Client: How can a small helical binder grip a site that mixes exposed loop backbone, hydrophobic side chains and charged residues? The target is a type II toxin-antitoxin system PemK/MazF family toxin from Synechococcales.

Target sequence: MAERGRLYLWPRNRSLGDSKARPVLVIAPDVATRHSRRWVVLPLSTEQRLGSNPLAYMLEPSPSNGLRQTSFVMTWLPTAVHADQLQGPLGRLAAGELKAITAAVIQSLDLHCQEPWQPNGDQR

Starting minibinder, 78 residues: MTLAEEARRMGREARGSPRKAFNLVHYFLGNKELLNSEELREIALEAIRVLERSEEFGSETAGRIIRTLRAEVERKAQ

Computed backbone of the complex, before any changes:
């Protein structure tokens, strides 16, 4: 079963309550999650000012995603985690949502790059 | 529910919560190859309407997004 699109809780503290737990969205494809215990995820935040950030993808709580609060996927922060640290799953995103978040990641990391990279300011 | 039906729901929600306009933009860009030209135009126009009416986004940011949406609609209308 594909891990990409699942939400997990990423606890920093296994003794409960010592540090802030954070939902994360697995974006690593199946080939990566089958061959490594280091997975790329996107962290979620409940910080309300993210609602005006065009790169933050808003998710409302639902039975399918398991979220308890309105949350924002921080698409600019792909993060490697040890999969053994993840708790859950909390739920799963619909395919359309996952494609939308993927588009936001592409924008966040400039992966379409229509202009050449020029570290010395070559503007020719 | 179809991709188009989900996008229409997102459009209705964006009218009541402008923060969802960015979601609709990303939904458009992420799913554009799975939607026909008419569906894409419908979704893009809804996002543009929300962006033009929202005071939460800077006019420069909204303008850039609107230009991107219009360009993608024109591209798909081949």
């Amino acid at each position: 079963m594909a891990e990409r699109g699942r939400l997990y809780l990423w606890p920093r503290n296994r003794s409960l309550g010592d540090s802030k737990a954070r939902p994360v969205l697995v974006i690593a494809p199946d080939v990566a999650t089958r061959h490594s215990r280091r997975w790329v995820v996107l962290p979620l935040s409940t910080e309300q000012r993210l609602g005006s950030n065009p790169l933050a993808y808003m998710l409302e709580p639902s039975p399918s995603n398991g979220l308890r609060q309105t949350s924002f996927v921080m698409t600019w922060l792909p993060t490697a985690v040890h999969a053994d640290q993840l708790q859950g799953p909390l739920g799963r995103l619909a395919a359309g949502e996952l494609k939308a978040i993927t588009a936001a990641v592409i924008q966040s990391l400039d992966l379409h790059c229509q202009e050449p990279w020029q570290p010395n300011g070559d503007q020719r | 529910m179809t991709l188009a039906e989900e996008a229409r729901r997102m459009g209705r929600e964006a009218r009541g919560s402008p923060r969802k306009a960015f979601n609709l933009v990303h939904y458009f860009l992420g799913n554009k190859e799975l939607l026909n030209s008419e569906e894409l135009r419908e979704i893009a126009l809804e996002a543009i309407r929300v962006l033009e009416r929202s005071e939460e986004f800077g006019s420069e940011t909204a303008g850039r997004i609107i230009r991107t949406l219009r360009a993608e609609v024109e591209r798909k209308a081949q």

Consultant: It has to cover nonpolar surface while giving partners to the polar groups it shields from water. Every structure and outcome here is computed rather than measured, with effects judged by a prediction model's interface score.

Client: What does Asn31Tyr do to the starting design?

Consultant: Binder Asn31, in a loop, hydrogen bonds to the backbone of target Gly96 and rests against Lys99. Predicted binding is reduced, so the starting design remains the current lead. The variant has no reliable pose, but the ring may be too bulky here.

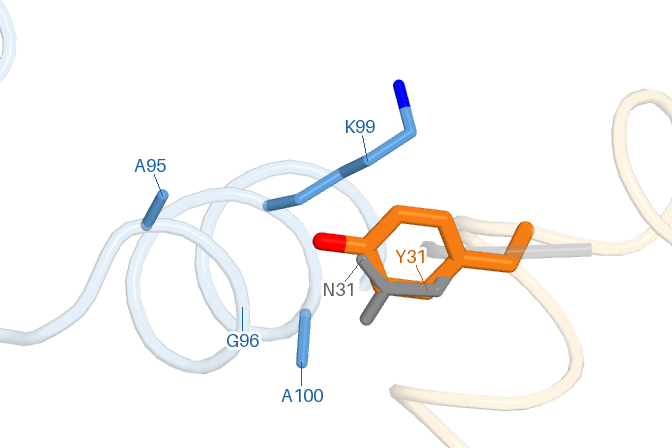
Asn31Tyr near target Gly96 and Lys99, with the old side chain gray, the new one orange and target residues blue. These views use one predicted model apiece and draw its polar contacts as dashes; the discussion ignores those that don't recur across predictions.

Client: And Arg19Glu?

Consultant: Arg19, on binder helix 2, hydrogen bonds to the side chain and backbone of target Gln48 and touches Gly51 and Met58. This design is predicted to bind far more weakly and cannot be placed with confidence. Glutamate probably lacks the reach and hydrogen bond donors this position needs.

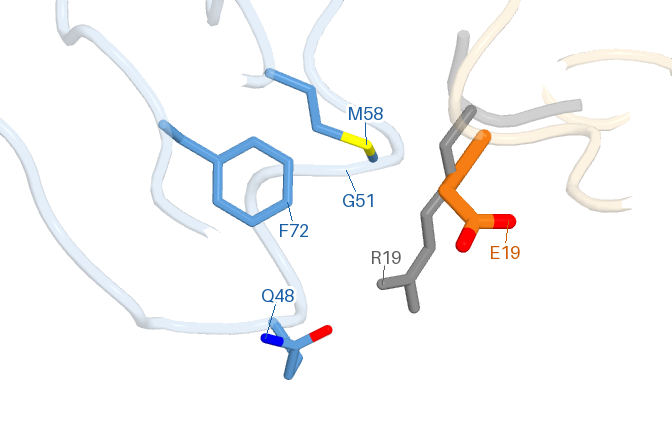
Arg19Glu laid onto the earlier pose, with target Gln48, Gly51, Met58 and Phe72.

Client: What about Leu29Met/Gly30Phe?

Consultant: Both lie on helix 2, where Leu29 grazes target Ala103 and Gln107, and Gly30 grazes Lys99, Ala100 and Ala103. The pair is far inferior by the score. No dependable complex emerges. A ring replacing glycine could crowd the target helix, though the substitutions are not separated.

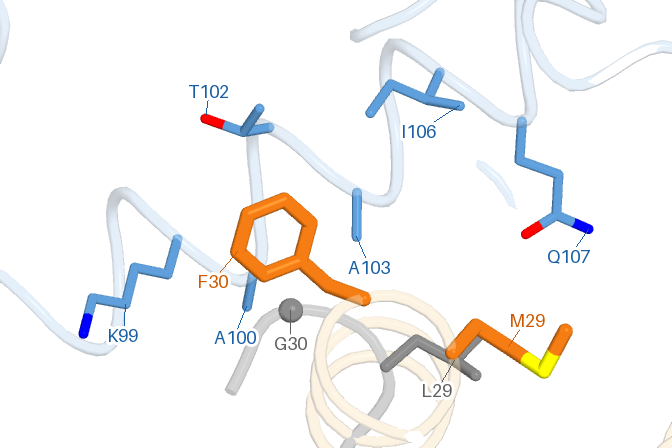
Leu29Met/Gly30Phe near target Lys99, Ala100, Ala103 and Gln107.

Client: How does Asn23Leu/Glu56Tyr fare?

Consultant: Asn23, on helix 2, lies against target Tyr57 and Met58 and hydrogen bonds to the Met58 backbone. Binder Glu56, in a loop, has no lasting contact. The design underperforms badly in silico, with an uncertain pose. Leucine cannot make that hydrogen bond, a plausible cause, although Glu56Tyr may contribute.

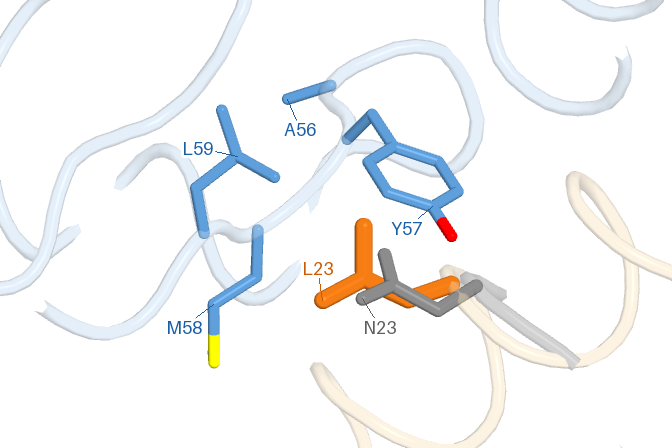
Asn23Leu laid onto the earlier pose, with target Tyr57 and Met58.

Client: And Arg19Val/Asn23His?

Consultant: These replace the binder's hydrogen bond partners for target Gln48 and Met58. Predicted binding is greatly reduced, and no clear arrangement results. Valine cannot mimic arginine's polar tip, and histidine may fit poorly where asparagine sat, so either could be responsible.

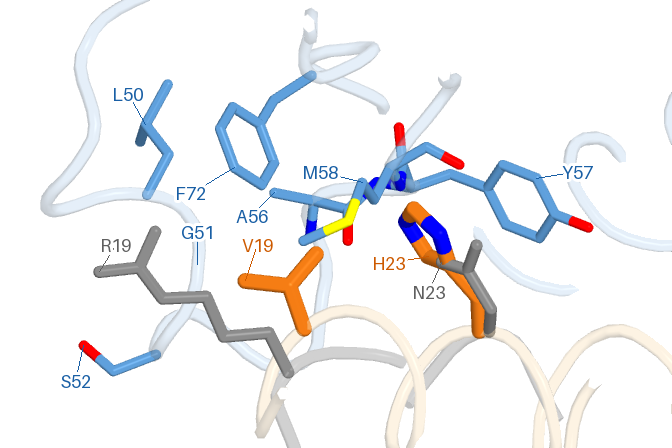
Arg19Val/Asn23His laid onto the earlier pose, with target Gly51, Tyr57 and Met58.

Client: What happens with Phe22Met?

Consultant: Phe22, on helix 2, lies across target loop residues Ser52, Asn53 and Pro54. Predicted binding is greatly improved, and this design becomes the current lead. Met22 keeps only the Pro54 contact, while binder Arg19 gains hydrogen bonds to the backbone of target Gly51, Asn53 and Ala56. The slimmer, flexible side chain may let arginine settle against the loop's carbonyls.

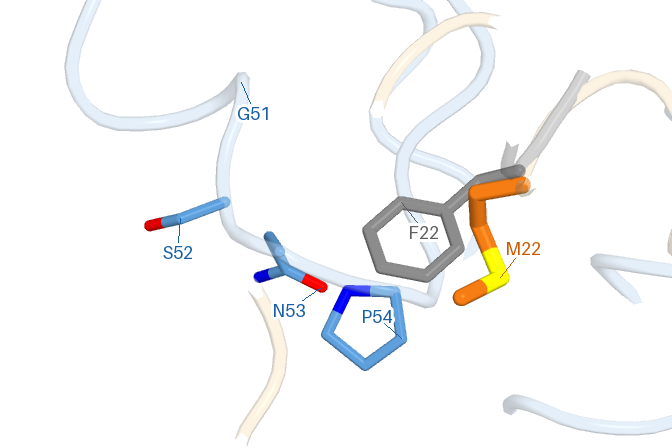
Phe22Met near target Ser52, Asn53 and Pro54.

Client: With Met22 carried forward, what does Ala71Arg do?

Consultant: Ala71, on helix 5, makes no consistent contact with the target. Predicted binding is unchanged, and the substitution is not kept. Arginine finds no partner either, presumably being too far away.

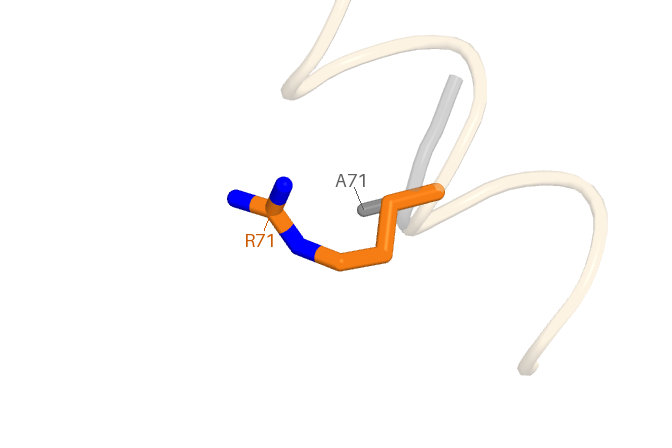
Ala71Arg, with no target residue close enough to draw.

Client: What about Met10Arg/Lys76His?

Consultant: Met10, on helix 1, only brushes target Tyr57, and Lys76, on helix 5, is off the interface. The design is predicted to bind far more tightly and becomes the current lead with both substitutions. Arg10 hydrogen bonds to target Tyr57 and forms a salt bridge with Glu97, while His76 remains unengaged. That suggests Arg10 drives the gain, though it is not isolated.

Other contacts shift too. Binder Thr61 now meets target Leu55, and binder Ala62 and Ile65 meet Pro54. Binder Arg19, Leu34 and Phe57 lose their packing against target Phe72, Lys99 and Asn53, respectively.

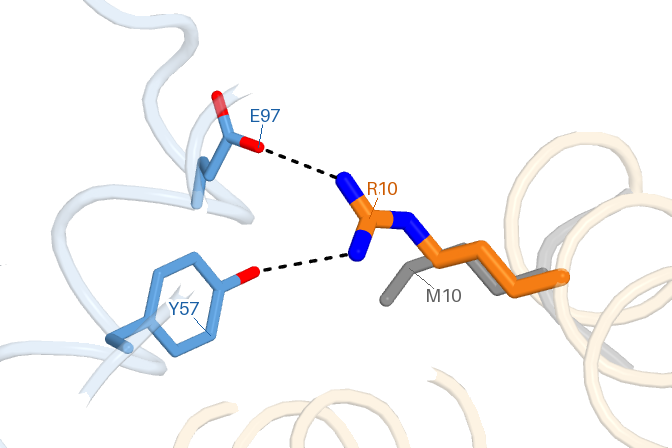
Met10Arg near target Tyr57 and Glu97.

Client: How does Gly30Glu compare with that lead?

Consultant: Binder Gly30 sits just within reach of target Lys99, Ala100 and Ala103. The substitution is computed to be highly unfavorable, leaving no trustworthy pose. Together with the earlier phenylalanine design, this suggests too little room for a large side chain, even an acidic one near lysine.

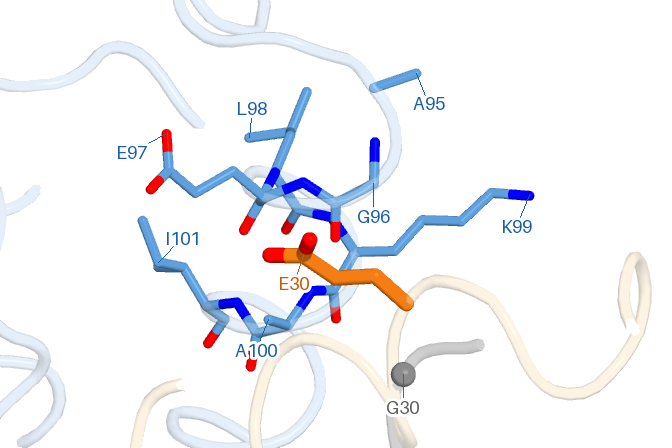
Gly30Glu laid onto the earlier pose, with target Gly96, Lys99 and Ala100.

Client: And His26Met?

Consultant: His26, on helix 2, hydrogen bonds to the backbone of target Pro54 and contacts Tyr57, Ala100 and Ala104. The design is about level by the score, so the lead stands. Met26 keeps that packing and adds target Gln107, while binder Ile65 loses Pro54. Nonpolar contact may compensate for the missing hydrogen bond.

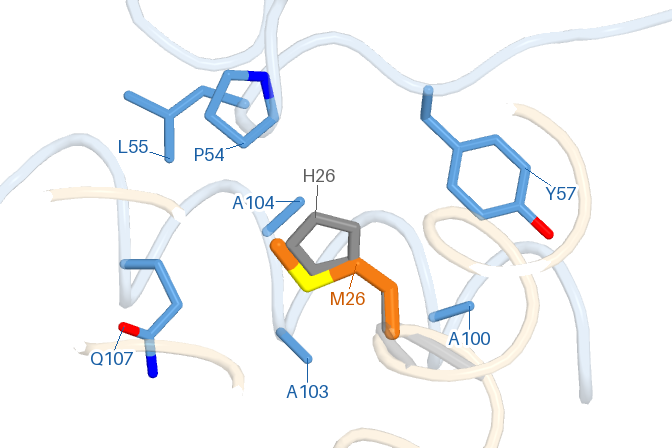
His26Met near target Pro54, Tyr57, Ala100, Ala104 and Gln107.

Client: What does Glu38Lys/Gly58Ala do?

Consultant: Neither binder Glu38, on helix 4, nor Gly58, in a loop, steadily touches the target. Predicted binding is unchanged, and neither substitution is retained. The new residues also stay clear, which probably explains why even a charge reversal matters little.

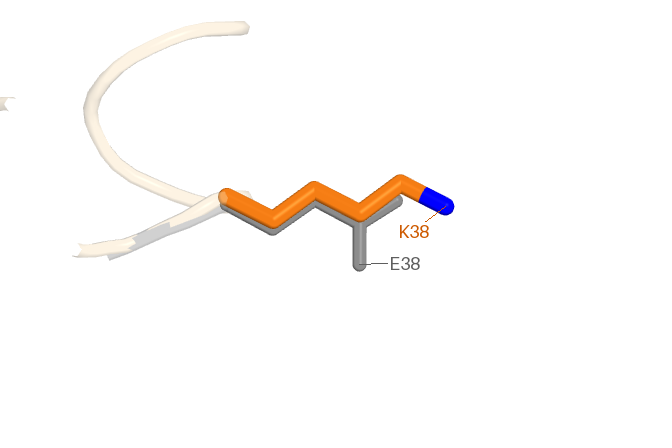
Glu38Lys, with no target residue close enough to draw.

Client: What about His26Leu?

Consultant: The lead's histidine still bonds to target Pro54 and lies against Tyr57, Ala100 and Ala104. Leucine performs comparably in silico and is not adopted. It contacts Tyr57 and Ala104, while binder Ile65 shifts from target Pro54 to Leu55. Again the hydrogen bond appears dispensable when a hydrophobic side chain fills the space.

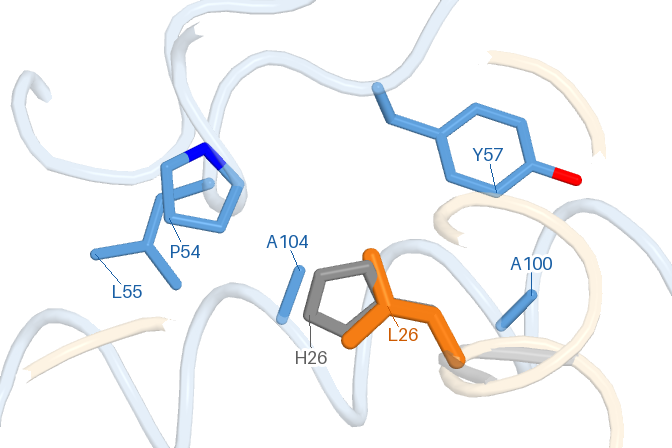
His26Leu near target Pro54, Tyr57 and Ala104.

Client: And Asn31Asp?

Consultant: In the current lead, Asn31 bonds to the target's Gly96 backbone and touches Gly96 and Lys99. The substitution is computed to be neutral, so asparagine stays. Asp31 loses Gly96 but forms a salt bridge with Lys99, and binder Ile65 picks up target Leu55. Unlike tyrosine, aspartate preserves the size and seems to trade one polar interaction for another.

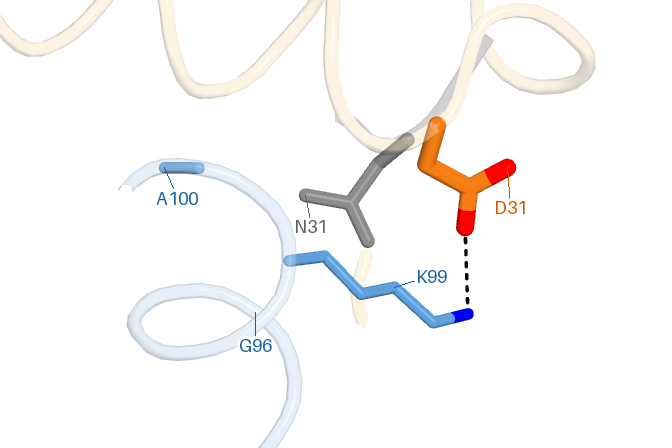
Asn31Asp near target Gly96, Lys99 and Ala100.

Client: How does Glu33Asp fare?

Consultant: Glu33, on helix 3, has only glancing contact with target Lys99. Predicted binding is about the same, and the lead is kept. The shorter aspartate has no steady contact, suggesting that this touch contributes little.

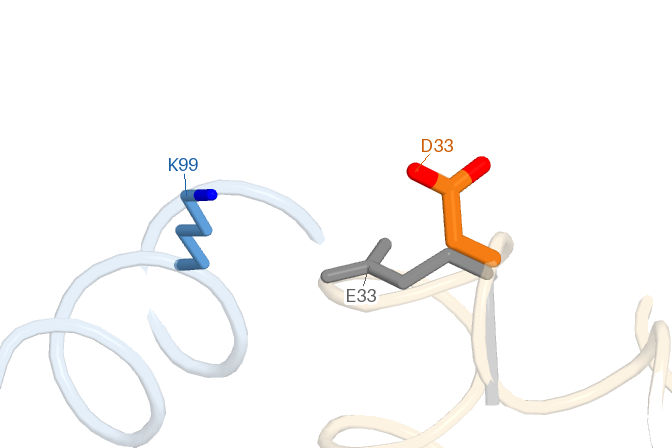
Glu33Asp near target Lys99.

Client: What happens with His26Phe/Thr68Ser?

Consultant: Binder His26 spans target Pro54, Tyr57, Ala100 and Ala104, while Thr68, on helix 5, skims Gln107. The design roughly ties by the score and is not carried forward. Phe26 covers target Tyr57, Ala100, Ala103, Ala104 and Gln107, and Ser68 still skims Gln107. Broader packing may be offset by losing the hydrogen bond and binder Ile65's contact with Pro54.

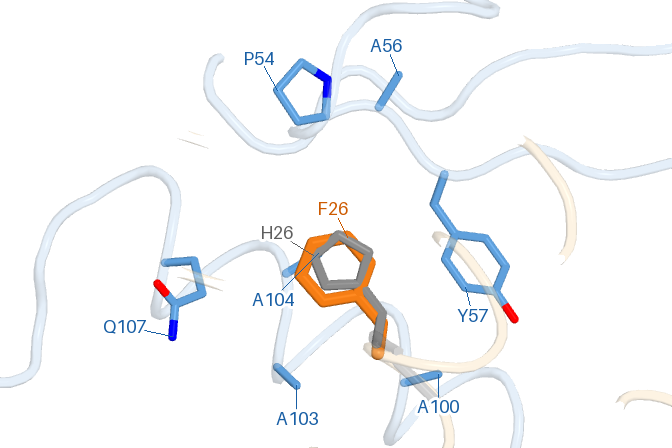
His26Phe near target Tyr57, Ala100, Ala103, Ala104 and Gln107.

Client: And Arg10Gln/Leu51Val?

Consultant: Binder Arg10 engages target Tyr57 and Glu97, whereas Leu51, on helix 4, has no regular target contact. The pair is predicted to bind far more weakly. Gln10 loses the salt bridge and scarcely reaches Tyr57. Binder Arg19 gives up its backbone bonds to target Gly51, Asn53 and Ala56 for a bond to Gln48, and binder Leu34 regains Lys99. Losing Arg10's charge and reach is the likely cause, although Val51 could disturb the binder's own packing.

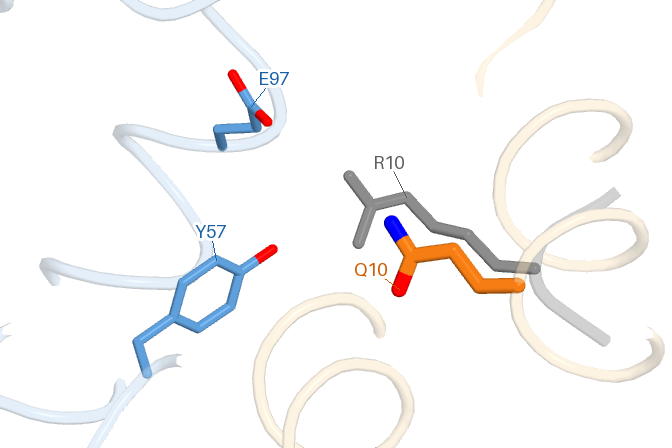
Arg10Gln near target Tyr57 and Glu97.

Client: What does Arg64Pro do?

Consultant: Arg64, on helix 5, hydrogen bonds to target Gln107. Predicted binding is unchanged, and arginine stays. Proline makes no steady contact, binder Phe57 gains target Asn53, and binder Ile65 replaces Thr61 against Leu55. The Gln107 bond seems expendable, but the contacts do not explain why a helix tolerates proline here.

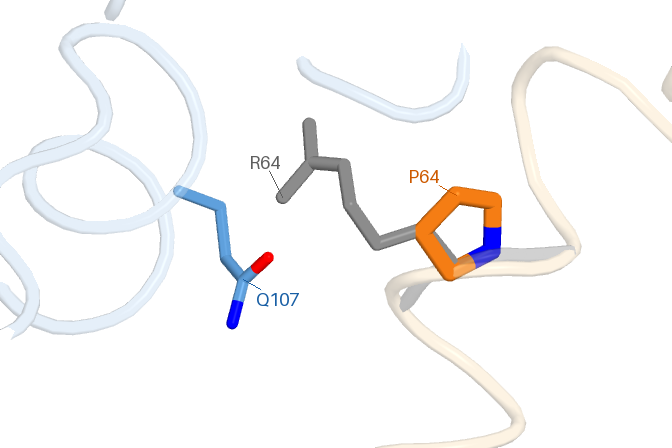
Arg64Pro near target Gln107.

Client: What about Asn23Val?

Consultant: Binder Asn23 nestles against target Tyr57 and Met58, bonding to the latter's backbone. This design is far inferior by the score and has no convincing pose. Here position 23 changes alone. As with the leucine and histidine designs, the result fits a need for a compact amide with suitable hydrogen bond geometry.

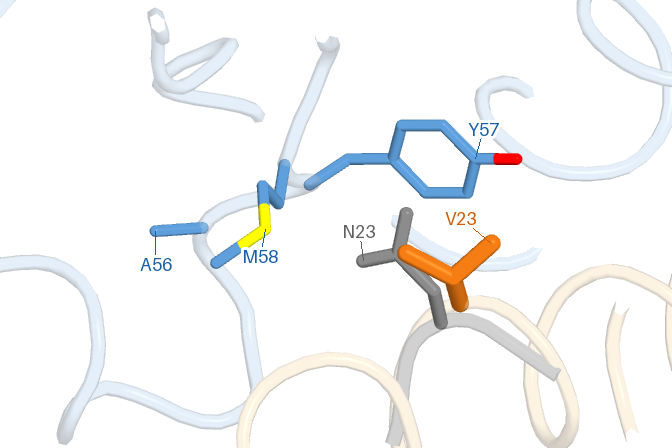
Asn23Val near target Ala56, Tyr57 and Met58.

Client: And Leu29Lys/Glu33Asp?

Consultant: Binder Leu29 lightly touches target Ala103 and Gln107, and Glu33 brushes Lys99. The design underperforms severely in silico, and its placement is unresolved. Glu33Asp alone is neutral, which points to Leu29Lys. Such light contacts do not explain the loss, but a charge there might disrupt the binder's hydrophobic packing.

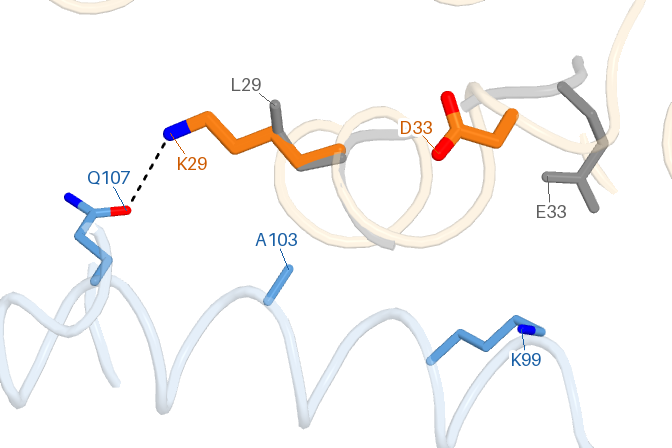
Leu29Lys/Glu33Asp near target Lys99, Ala103 and Gln107.

Client: Which design is best overall?

Consultant: The one carrying Met10Arg/Phe22Met/Lys76His. It is far superior to the start by the score, and its predicted interface is confident.

Final sequence: MTLAEEARRRGREARGSPRKAMNLVHYFLGNKELLNSEELREIALEAIRVLERSEEFGSETAGRIIRTLRAEVERHAQ

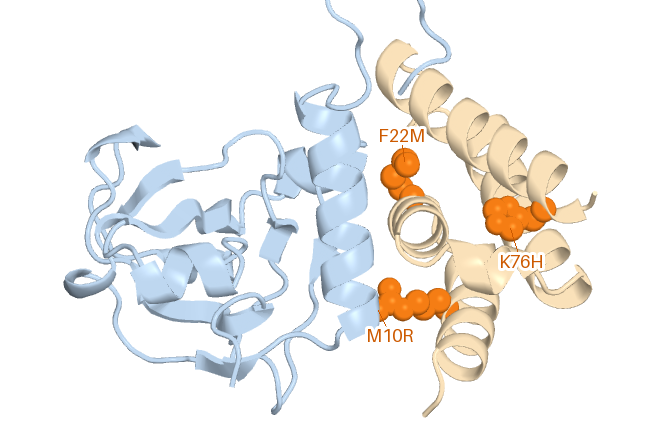
The whole final complex, with the target pale blue, the binder pale orange and side chains that differ from the start as orange spheres.

Client: So what does this target want from a binder?

Consultant: The predictions favor side chains that satisfy its exposed backbone: binder Arg19 for target Gly51, Asn53 and Ala56, and binder Asn23 for Met58. They prefer flexible methionine to phenylalanine at binder position 22, against target Pro54, and appear to favor a long, positive side chain at position 10 to reach Tyr57 and Glu97. Binder Phe57, Thr61, Ala62 and Ile65 also surround Pro54, and Tyr27 covers target Gly96 and Ala100, though these positions are untested.

Binder position 26 accepts histidine or sizeable hydrophobic residues, and position 31 suits compact asparagine or aspartate. The predictions argue against replacing Arg19 or Asn23, adding bulk at positions 30 or 31, and probably against neutralizing Arg10 or putting lysine at position 29. Substitutions confined to positions away from the target bring no predicted gain.